Substitutions in a minibinder directed at a Deinococcus MafI family immunity protein

A tryptophan stands out on the surface studied here, a broad aromatic side chain on a helical face otherwise rich in aspartate and glutamate. It belongs to the target, a MafI family immunity protein from Deinococcus, of which the sequence may represent one domain. The binder was a helical miniprotein of 91 residues. Nothing was tested at the bench: all structures and all effects on binding are a model's predictions.

Target sequence: MNPTEQIRALADSVDGRGQALGSGSARELVDDWLDNGEPELALEHLADAIVEDDVLISPEDFDLFEAIALELGNSERVISAYLQSLVD

Starting binder: DALREDLREALELKRRGLGVVERTGSEKTKRNYQSHIRLTAKRMAREYGIDPEKLEEVFRELAEKGAFPRNEEEFREVYREVLRARREYQQ

Predicted complex (target, then binder):
């Protein structure tokens, strides 16, 4: 599964927990960047939105964030102690 | 310096995002990009003790003018502005 498909699946999982992002759904947020070939933007924007709105994520979601960020090379911008603190 | 490197990467990513806005001509993409600028500024302001409104203004002005740095000298000018904003906020 490529990073684009993984980010869509991650966004769907985040949305599936029924919490509101200030900008709307996680899927809508990432699709805009993904449709234009920018998975790094998508992942970073999603992580920042989660942190800003204090959205709780599953341990499985956090594992996906880590795996995708490792693949894209942007772990330092995506993975933070604050994001980890939102794991429920 | 963690701020310097985080800023360098953030500016590069924001330049790429502006490119998407320009290529697509999409108002939805433009709003999404403006939201991401705000969120990046808030994250970095929180992490490094910078006035979030001033940091957002730095990014927004660069985007409006299409003036993201293209070399080390231009980057240093932005970095000095960000350091000034941090210094003033921490007074």
């Amino acid at each position: 599964m490529n990073p684009t498909e993984q980010i869509r699946a991650l966004a769907d999982s985040v949305d599936g927990r029924g919490q509101a992002l200030g900008s709307g759904s996680a899927r809508e947020l990432v699709d805009d960047w993904l449709d234009n070939g920018e998975p790094e933007l998508a992942l970073e924007h999603l992580a920042d939105a989660i942190v800003e709105d204090d959205v709780l994520i599953s341990p499985e979601d956090f594992d996906l964030f880590e795996a995708i960020a490792l693949e894209l090379g942007n772990s330092e911008r995506v993975i933070s102690a604050y994001l980890q603190s939102l794991v429920d | 310096d963690a701020l310097r490197e985080d800023l360098r990467e953030a500016l590069e990513l924001k330049r790429r995002g502006l490119g998407v806005v320009e290529r697509t001509g999409s108002e939805k993409t433009k709003r999404n990009y403006q939201s991401h600028i705000r969120l990046t500024a808030k994250r970095m302001a929180r992490e490094y003790g910078i006035d979030p409104e001033k940091l957002e203004e730095v990014f927004r002005e660069l985007a409006e003018k299409g003036a993201f740095p293209r070399n080390e000298e231009e980057f240093r000018e932005v970095y000095r502005e960000v350091l000034r904003a941090r210094r003033e906020y921490q007074q």

The tryptophan, W33, lay against the binder's V20, T29, N32 and Y33. From there the binder's second helix ran along the target, placing H36 against E44 and H45, and L39 against D48, A49 and E52. Its first helix brought R16 to the target's E38 and E40, and E9 to the target's R77. In each round a script made one or more substitutions in the best design so far, called the baseline, and the variant was compared with it.

1. The opening round combined R16V/Y33R/K42M. Binder R16 had formed salt bridges with the target's E38 and E40, Y33 had rested on target W33, and K42 had paired with target E52. Computed binding went down sharply, and the starting design remained the baseline. The variant could not be placed on the target with confidence. Removing positive charges that faced carboxylates is a plausible cause, as is the loss of the ring beside the tryptophan, but the effects could not be separated.

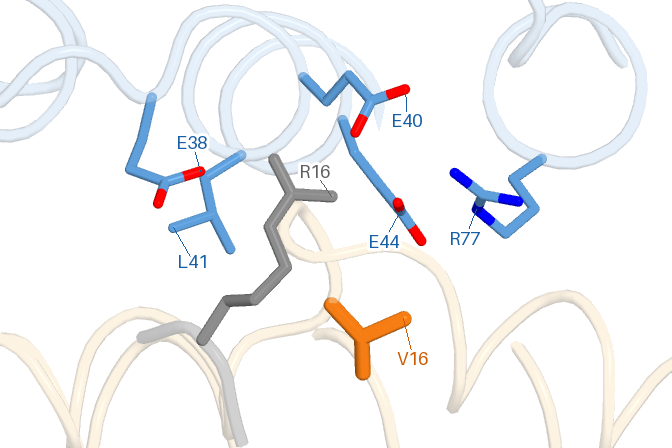
R16V laid onto the earlier design's pose near target E38 and E40, with the old side chain gray, the new one orange and target residues blue. Throughout, dashed lines are the polar contacts of just the one model drawn; only those that persist from model to model count as bonds in the text.

2. H36F replaced a histidine in the binder's second helix that lay against the target's E44 and H45. The substitution was computed to be favorable and entered the baseline. Phenylalanine kept those contacts and also reached target L41, although binder T29 lost its hydrogen bond to target D32 and binder L13 drew away from target E44. The slightly larger, nonpolar ring probably fitted this spot better than the imidazole had.

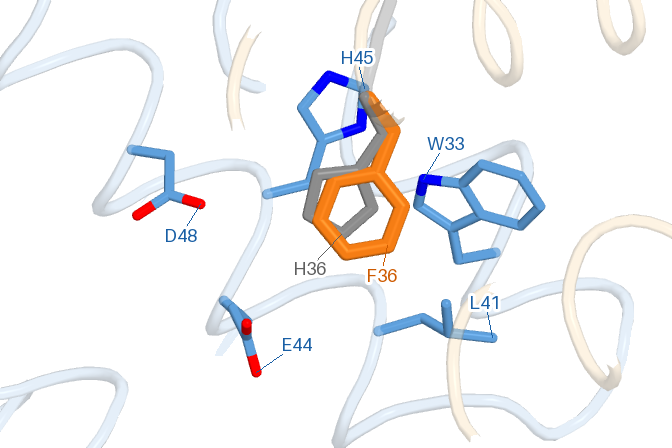
H36F among the target's L41, E44 and H45.

3. D6N/V20A/R23Y altered the first helix. Binder V20 had packed against target W33 and N36, while D6 only grazed target R77 and R23 only grazed target N36. Computed binding fell steeply, and the set was discarded. No reliable arrangement of the complex emerged. Alanine would cover less of the tryptophan and tyrosine would remove a positive charge, but neither could be singled out.

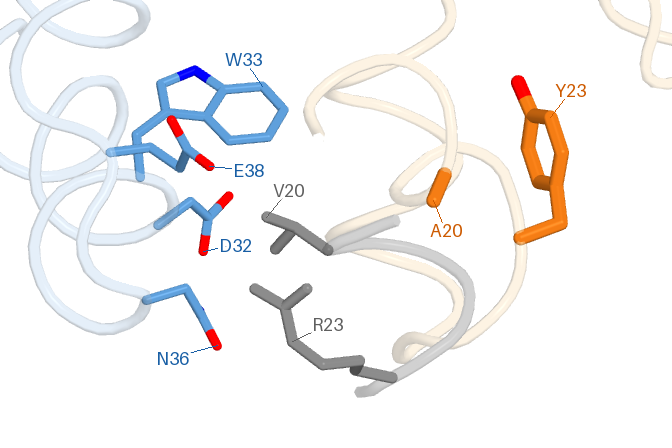
V20A and R23Y laid onto the earlier design's pose, beside target D32, W33, N36 and E38.

4. T29L changed a binder threonine that sat against target W33. This was computed to be unfavorable and was not kept. The leucine touched both W33 and D32 of the target, and some packing appeared elsewhere, but binder R43 lost a salt bridge with target E44. A larger nonpolar group may suit the neighborhood of an aspartate less well than a small hydroxyl-bearing one; added contact alone was evidently not enough.

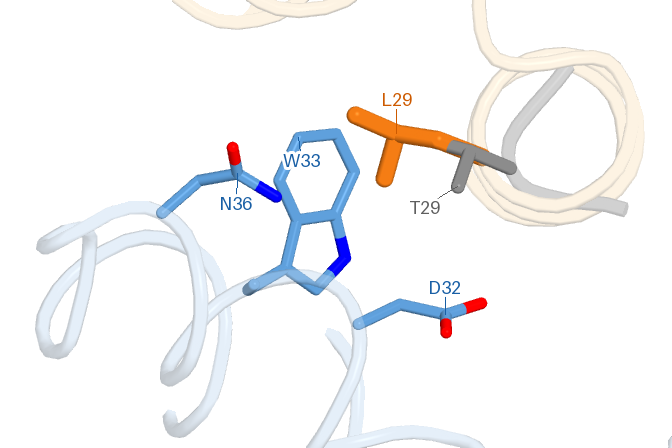
T29L next to the target's D32 and W33.

5. F36N exchanged the binder phenylalanine lying on target L41, E44 and H45 for a small amide. Computed binding stayed about level, so the baseline retained F36. The asparagine gave up L41 but hydrogen-bonded to E44 and still touched H45, while binder S35 gained a hydrogen bond to that same histidine. Polar contacts seem to have compensated for the lost packing, which suggests that this position did not strictly require a ring.

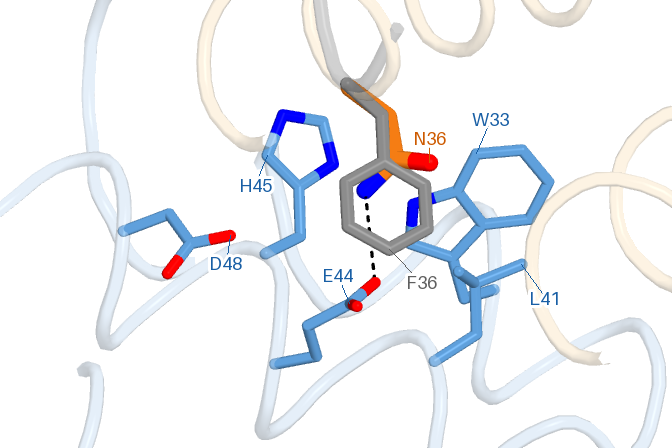
F36N facing target L41, E44 and H45.

6. L39V shortened the binder residue that lay across target D48, A49 and E52. The change was computed to be roughly neutral, and leucine stayed. Valine reached the same target residues, while binder R43 added packing against target D48 and binder R46 against target Y82. A smaller aliphatic side chain was apparently sufficient for this shallow-looking contact.

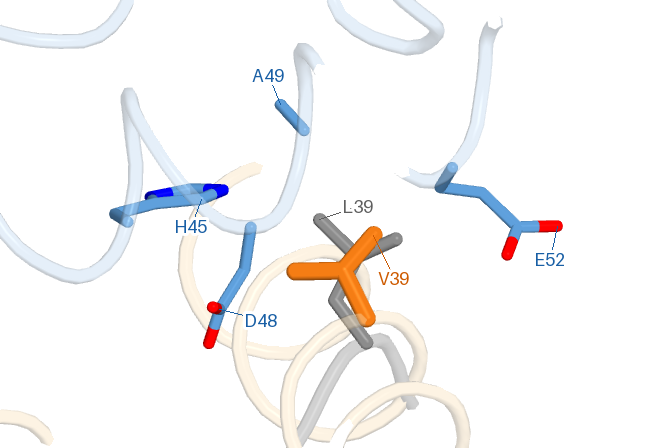
L39V with the target's H45, D48, A49 and E52.

7. L13A trimmed a binder leucine that, in this baseline, made only glancing contact with target E40, L41, E44 and R77. Computed binding hardly moved, and the substitution was set aside. Alanine still brushed the target's L41 and E44, and binder F36 now also touched target W33. The leucine had probably contributed little that its neighbors could not replace.

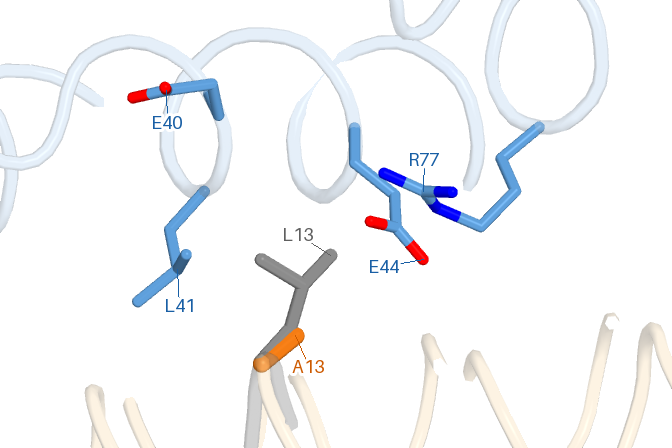
L13A opposite target E40, L41, E44 and R77.

8. In D6E/R16Y/R46A, the best connected of the original residues was binder R16, salt-bridged to target E38 and E40. Binder D6 and R46 were at the fringes of target R77 and V51, respectively. The combination was computed to be strongly unfavorable and was dropped. Tyrosine barely reached E38, and the other new residues had no lasting contact with the target. Loss of the R16 salt bridges is the likeliest explanation, consistent with round 1, although R16 was never changed alone.

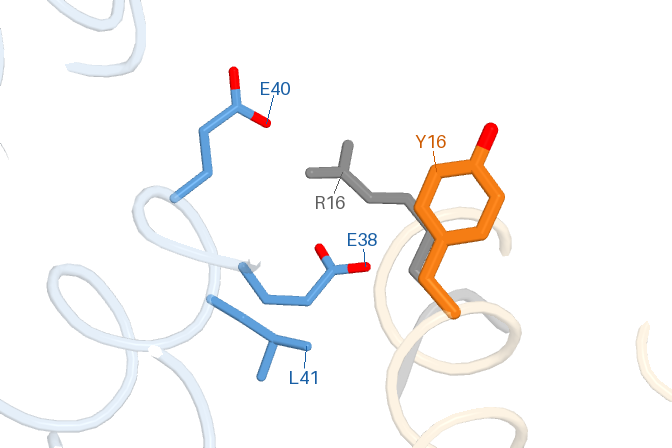
R16Y beside the target's E38, E40 and L41.

9. N32I/F36H/K42Y acted along the second helix. Binder N32 had hydrogen-bonded to target D32 and to the backbone of target L29; F36 had covered target L41, E44 and H45; and K42 had formed a salt bridge with target E52. Computed binding went down, leaving the baseline unchanged. Isoleucine packed on target W33 without the hydrogen bonds, histidine retained only target H45, and tyrosine made no steady contact. Reversing the gain of round 2 probably accounted for part of the decline, and the lost polar interactions may have added to it.

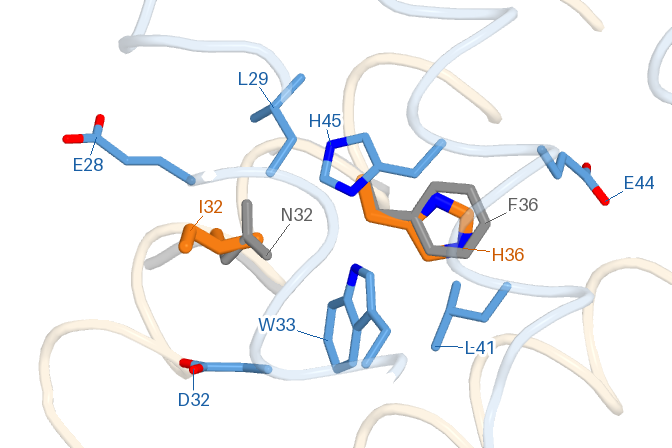
F36H and N32I along the target surface that includes L29, D32, W33, L41, E44 and H45.

10. E9D shortened the binder carboxylate that was paired with target R77. There was little change in computed binding, and glutamate was retained. Aspartate preserved both the packing and the salt bridge, perhaps because the long, flexible arginine could meet an acid of either length.

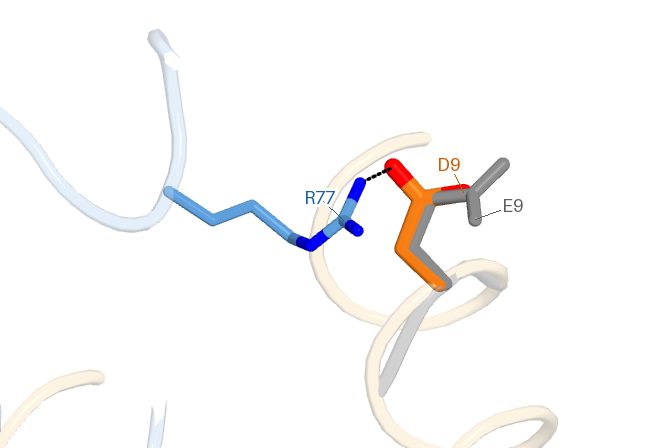
E9D and the target's R77.

11. Y33L/S35D/R80E involved a binder tyrosine resting on target W33, a serine just within reach of target H45, and an arginine in the fourth helix with no steady target contact. Computed binding went up, and all three substitutions were carried forward. Leucine continued to pack on the tryptophan, aspartate packed against and hydrogen-bonded to target S23 and H45, and E80 stayed clear of the interface. Elsewhere binder D6 gained a salt bridge with target R77 and T29 recovered its hydrogen bond to target D32, while binder K28 and R43 lost salt bridges with target D32 and E44. A carboxylate is a good acceptor for serine and histidine, making D35 an attractive explanation, but no variant isolated it.

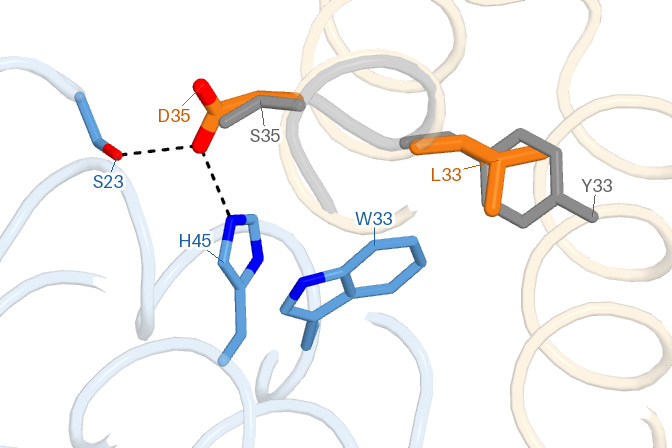
S35D and Y33L with target S23, W33 and H45.

12. R23F replaced a binder arginine whose only contact was a light one with target N36. The substitution was computed to be highly unfavorable and was rejected. Phenylalanine found no stable partner. The binder also lost the salt bridge from D6 to target R77, the packing of R16 on target L41, and the hydrogen bond from N32 to the backbone of target L29. The arginine's own slight contact did not explain so large an effect.

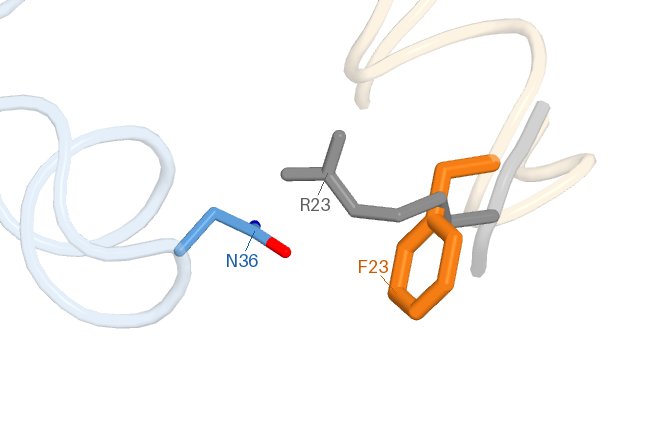
R23F near the target's N36.

13. R23Q put a neutral, polar side chain in place of the same arginine at the edge of target N36. Computed binding again dropped a long way, and R23 stayed. Glutamine did not engage the target, and the same interactions disappeared elsewhere. Since aromatic and polar replacements fared alike, the positive charge may have mattered, either through longer-range attraction to the acidic target or by stabilizing the binder's own shape.

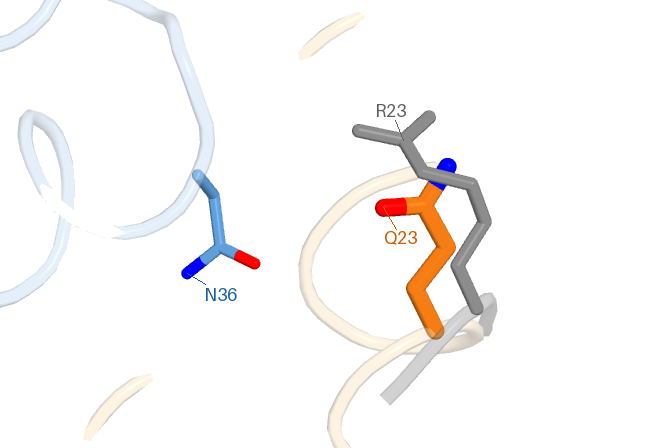
R23Q near the target's N36.

14. G17N added a side chain where a glycine in the binder's first helix came close to target W33 and L41. Computed binding went down severely, and the glycine was kept. The model gave no trustworthy placement for this variant. The likely reason is steric: the helix may have approached the target too closely here to leave room for asparagine.

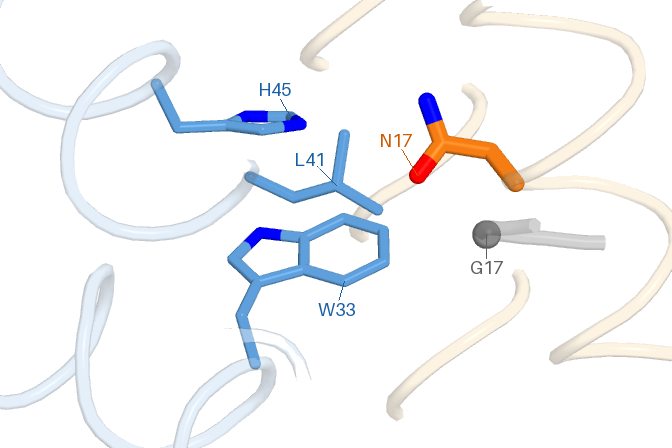
G17N with target W33, L41 and H45.

15. E9H removed the binder carboxylate that formed a salt bridge with target R77. It was computed to be neither clearly favorable nor unfavorable, and was not adopted. Histidine still lay against R77 and also hydrogen-bonded to target E44. In addition, binder E5 gained a hydrogen bond to R77 involving the backbone, and binder R43 was no longer close to that like charge. These adjustments may have offset the missing salt bridge.

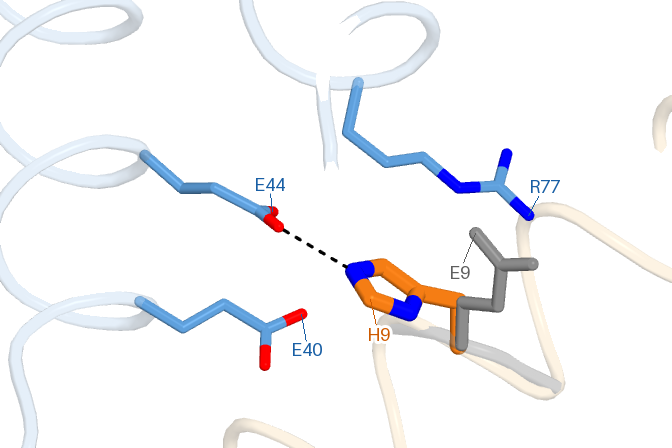
E9H among the target's E40, E44 and R77.

16. V20H replaced the binder valine packed against target W33 and N36. Computed binding remained much the same, as did the baseline. Histidine left the tryptophan, touched target N36 and E38, and hydrogen-bonded to the latter, while binder R23 gained a hydrogen bond to N36. Nonpolar packing appeared to have been traded for polar contacts of similar worth.

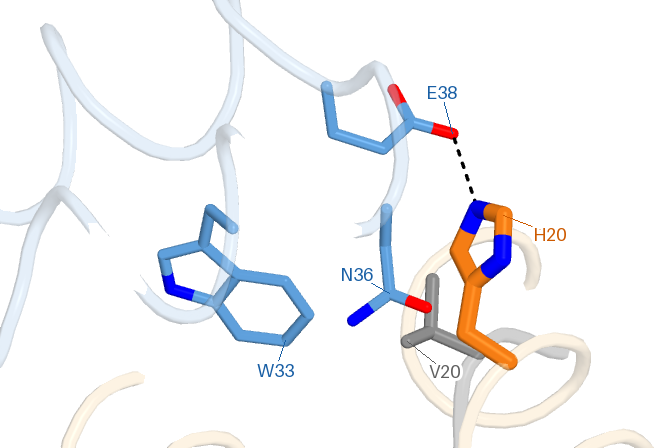
V20H beside target W33, N36 and E38.

17. L13M changed a binder leucine that by now packed on target L41. The effect was computed to be about neutral, and leucine was retained. Methionine made the same contact, and together with round 7 this suggested a position tolerant of nonpolar side chains of different sizes.

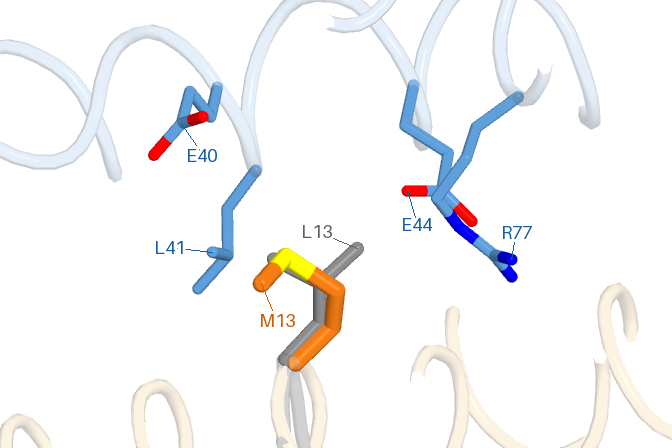
L13M opposite target E40, L41, E44 and R77.

The best design overall was that of round 11, which differed from the start by Y33L/S35D/H36F/R80E. Its computed binding was far above that of the starting design, and its interface was predicted with confidence.

Final binder: DALREDLREALELKRRGLGVVERTGSEKTKRNLQDFIRLTAKRMAREYGIDPEKLEEVFRELAEKGAFPRNEEEFREVYEEVLRARREYQQ

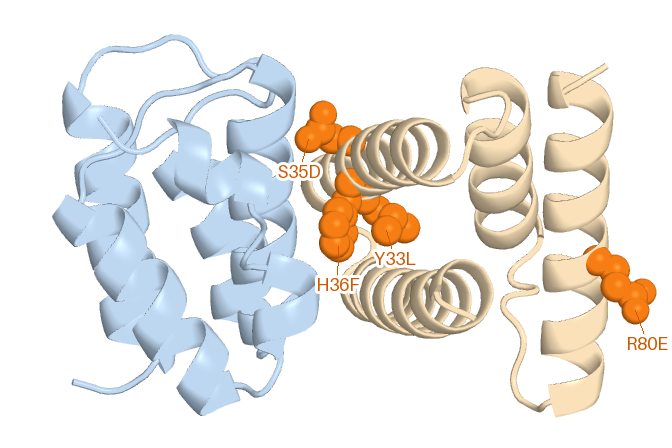
The whole final complex, with the target pale blue, the binder pale orange and the side chains that differ from the start as orange spheres.

Taken together, the predictions favor a binder that covers the target's W33 and L41 while supplying polar and charged partners around them. On the second helix, they favor phenylalanine over histidine at position 36, against target L41, E44 and H45, with asparagine a comparable alternative. The best design placed leucine at 33 on the tryptophan and aspartate at 35 toward target S23 and H45, though these were assessed only together and with R80E. Near target D32, threonine was preferred to leucine at binder position 29, and N32 supplied hydrogen bonds.

On the first helix, the predictions most clearly favor keeping G17 and R23, despite their sparse contacts. They also support, less directly, R16 against target E38 and E40, and K42 on the second helix against target E52. Binder positions 9, 13, 20 and 39 allowed some variation: an acid or histidine at 9, small or medium nonpolar residues at 13 and 39, and valine or histidine at 20. The changes to avoid, on this computed evidence, are added bulk at 17 or 29 and the removal of positive charges that face this acidic surface.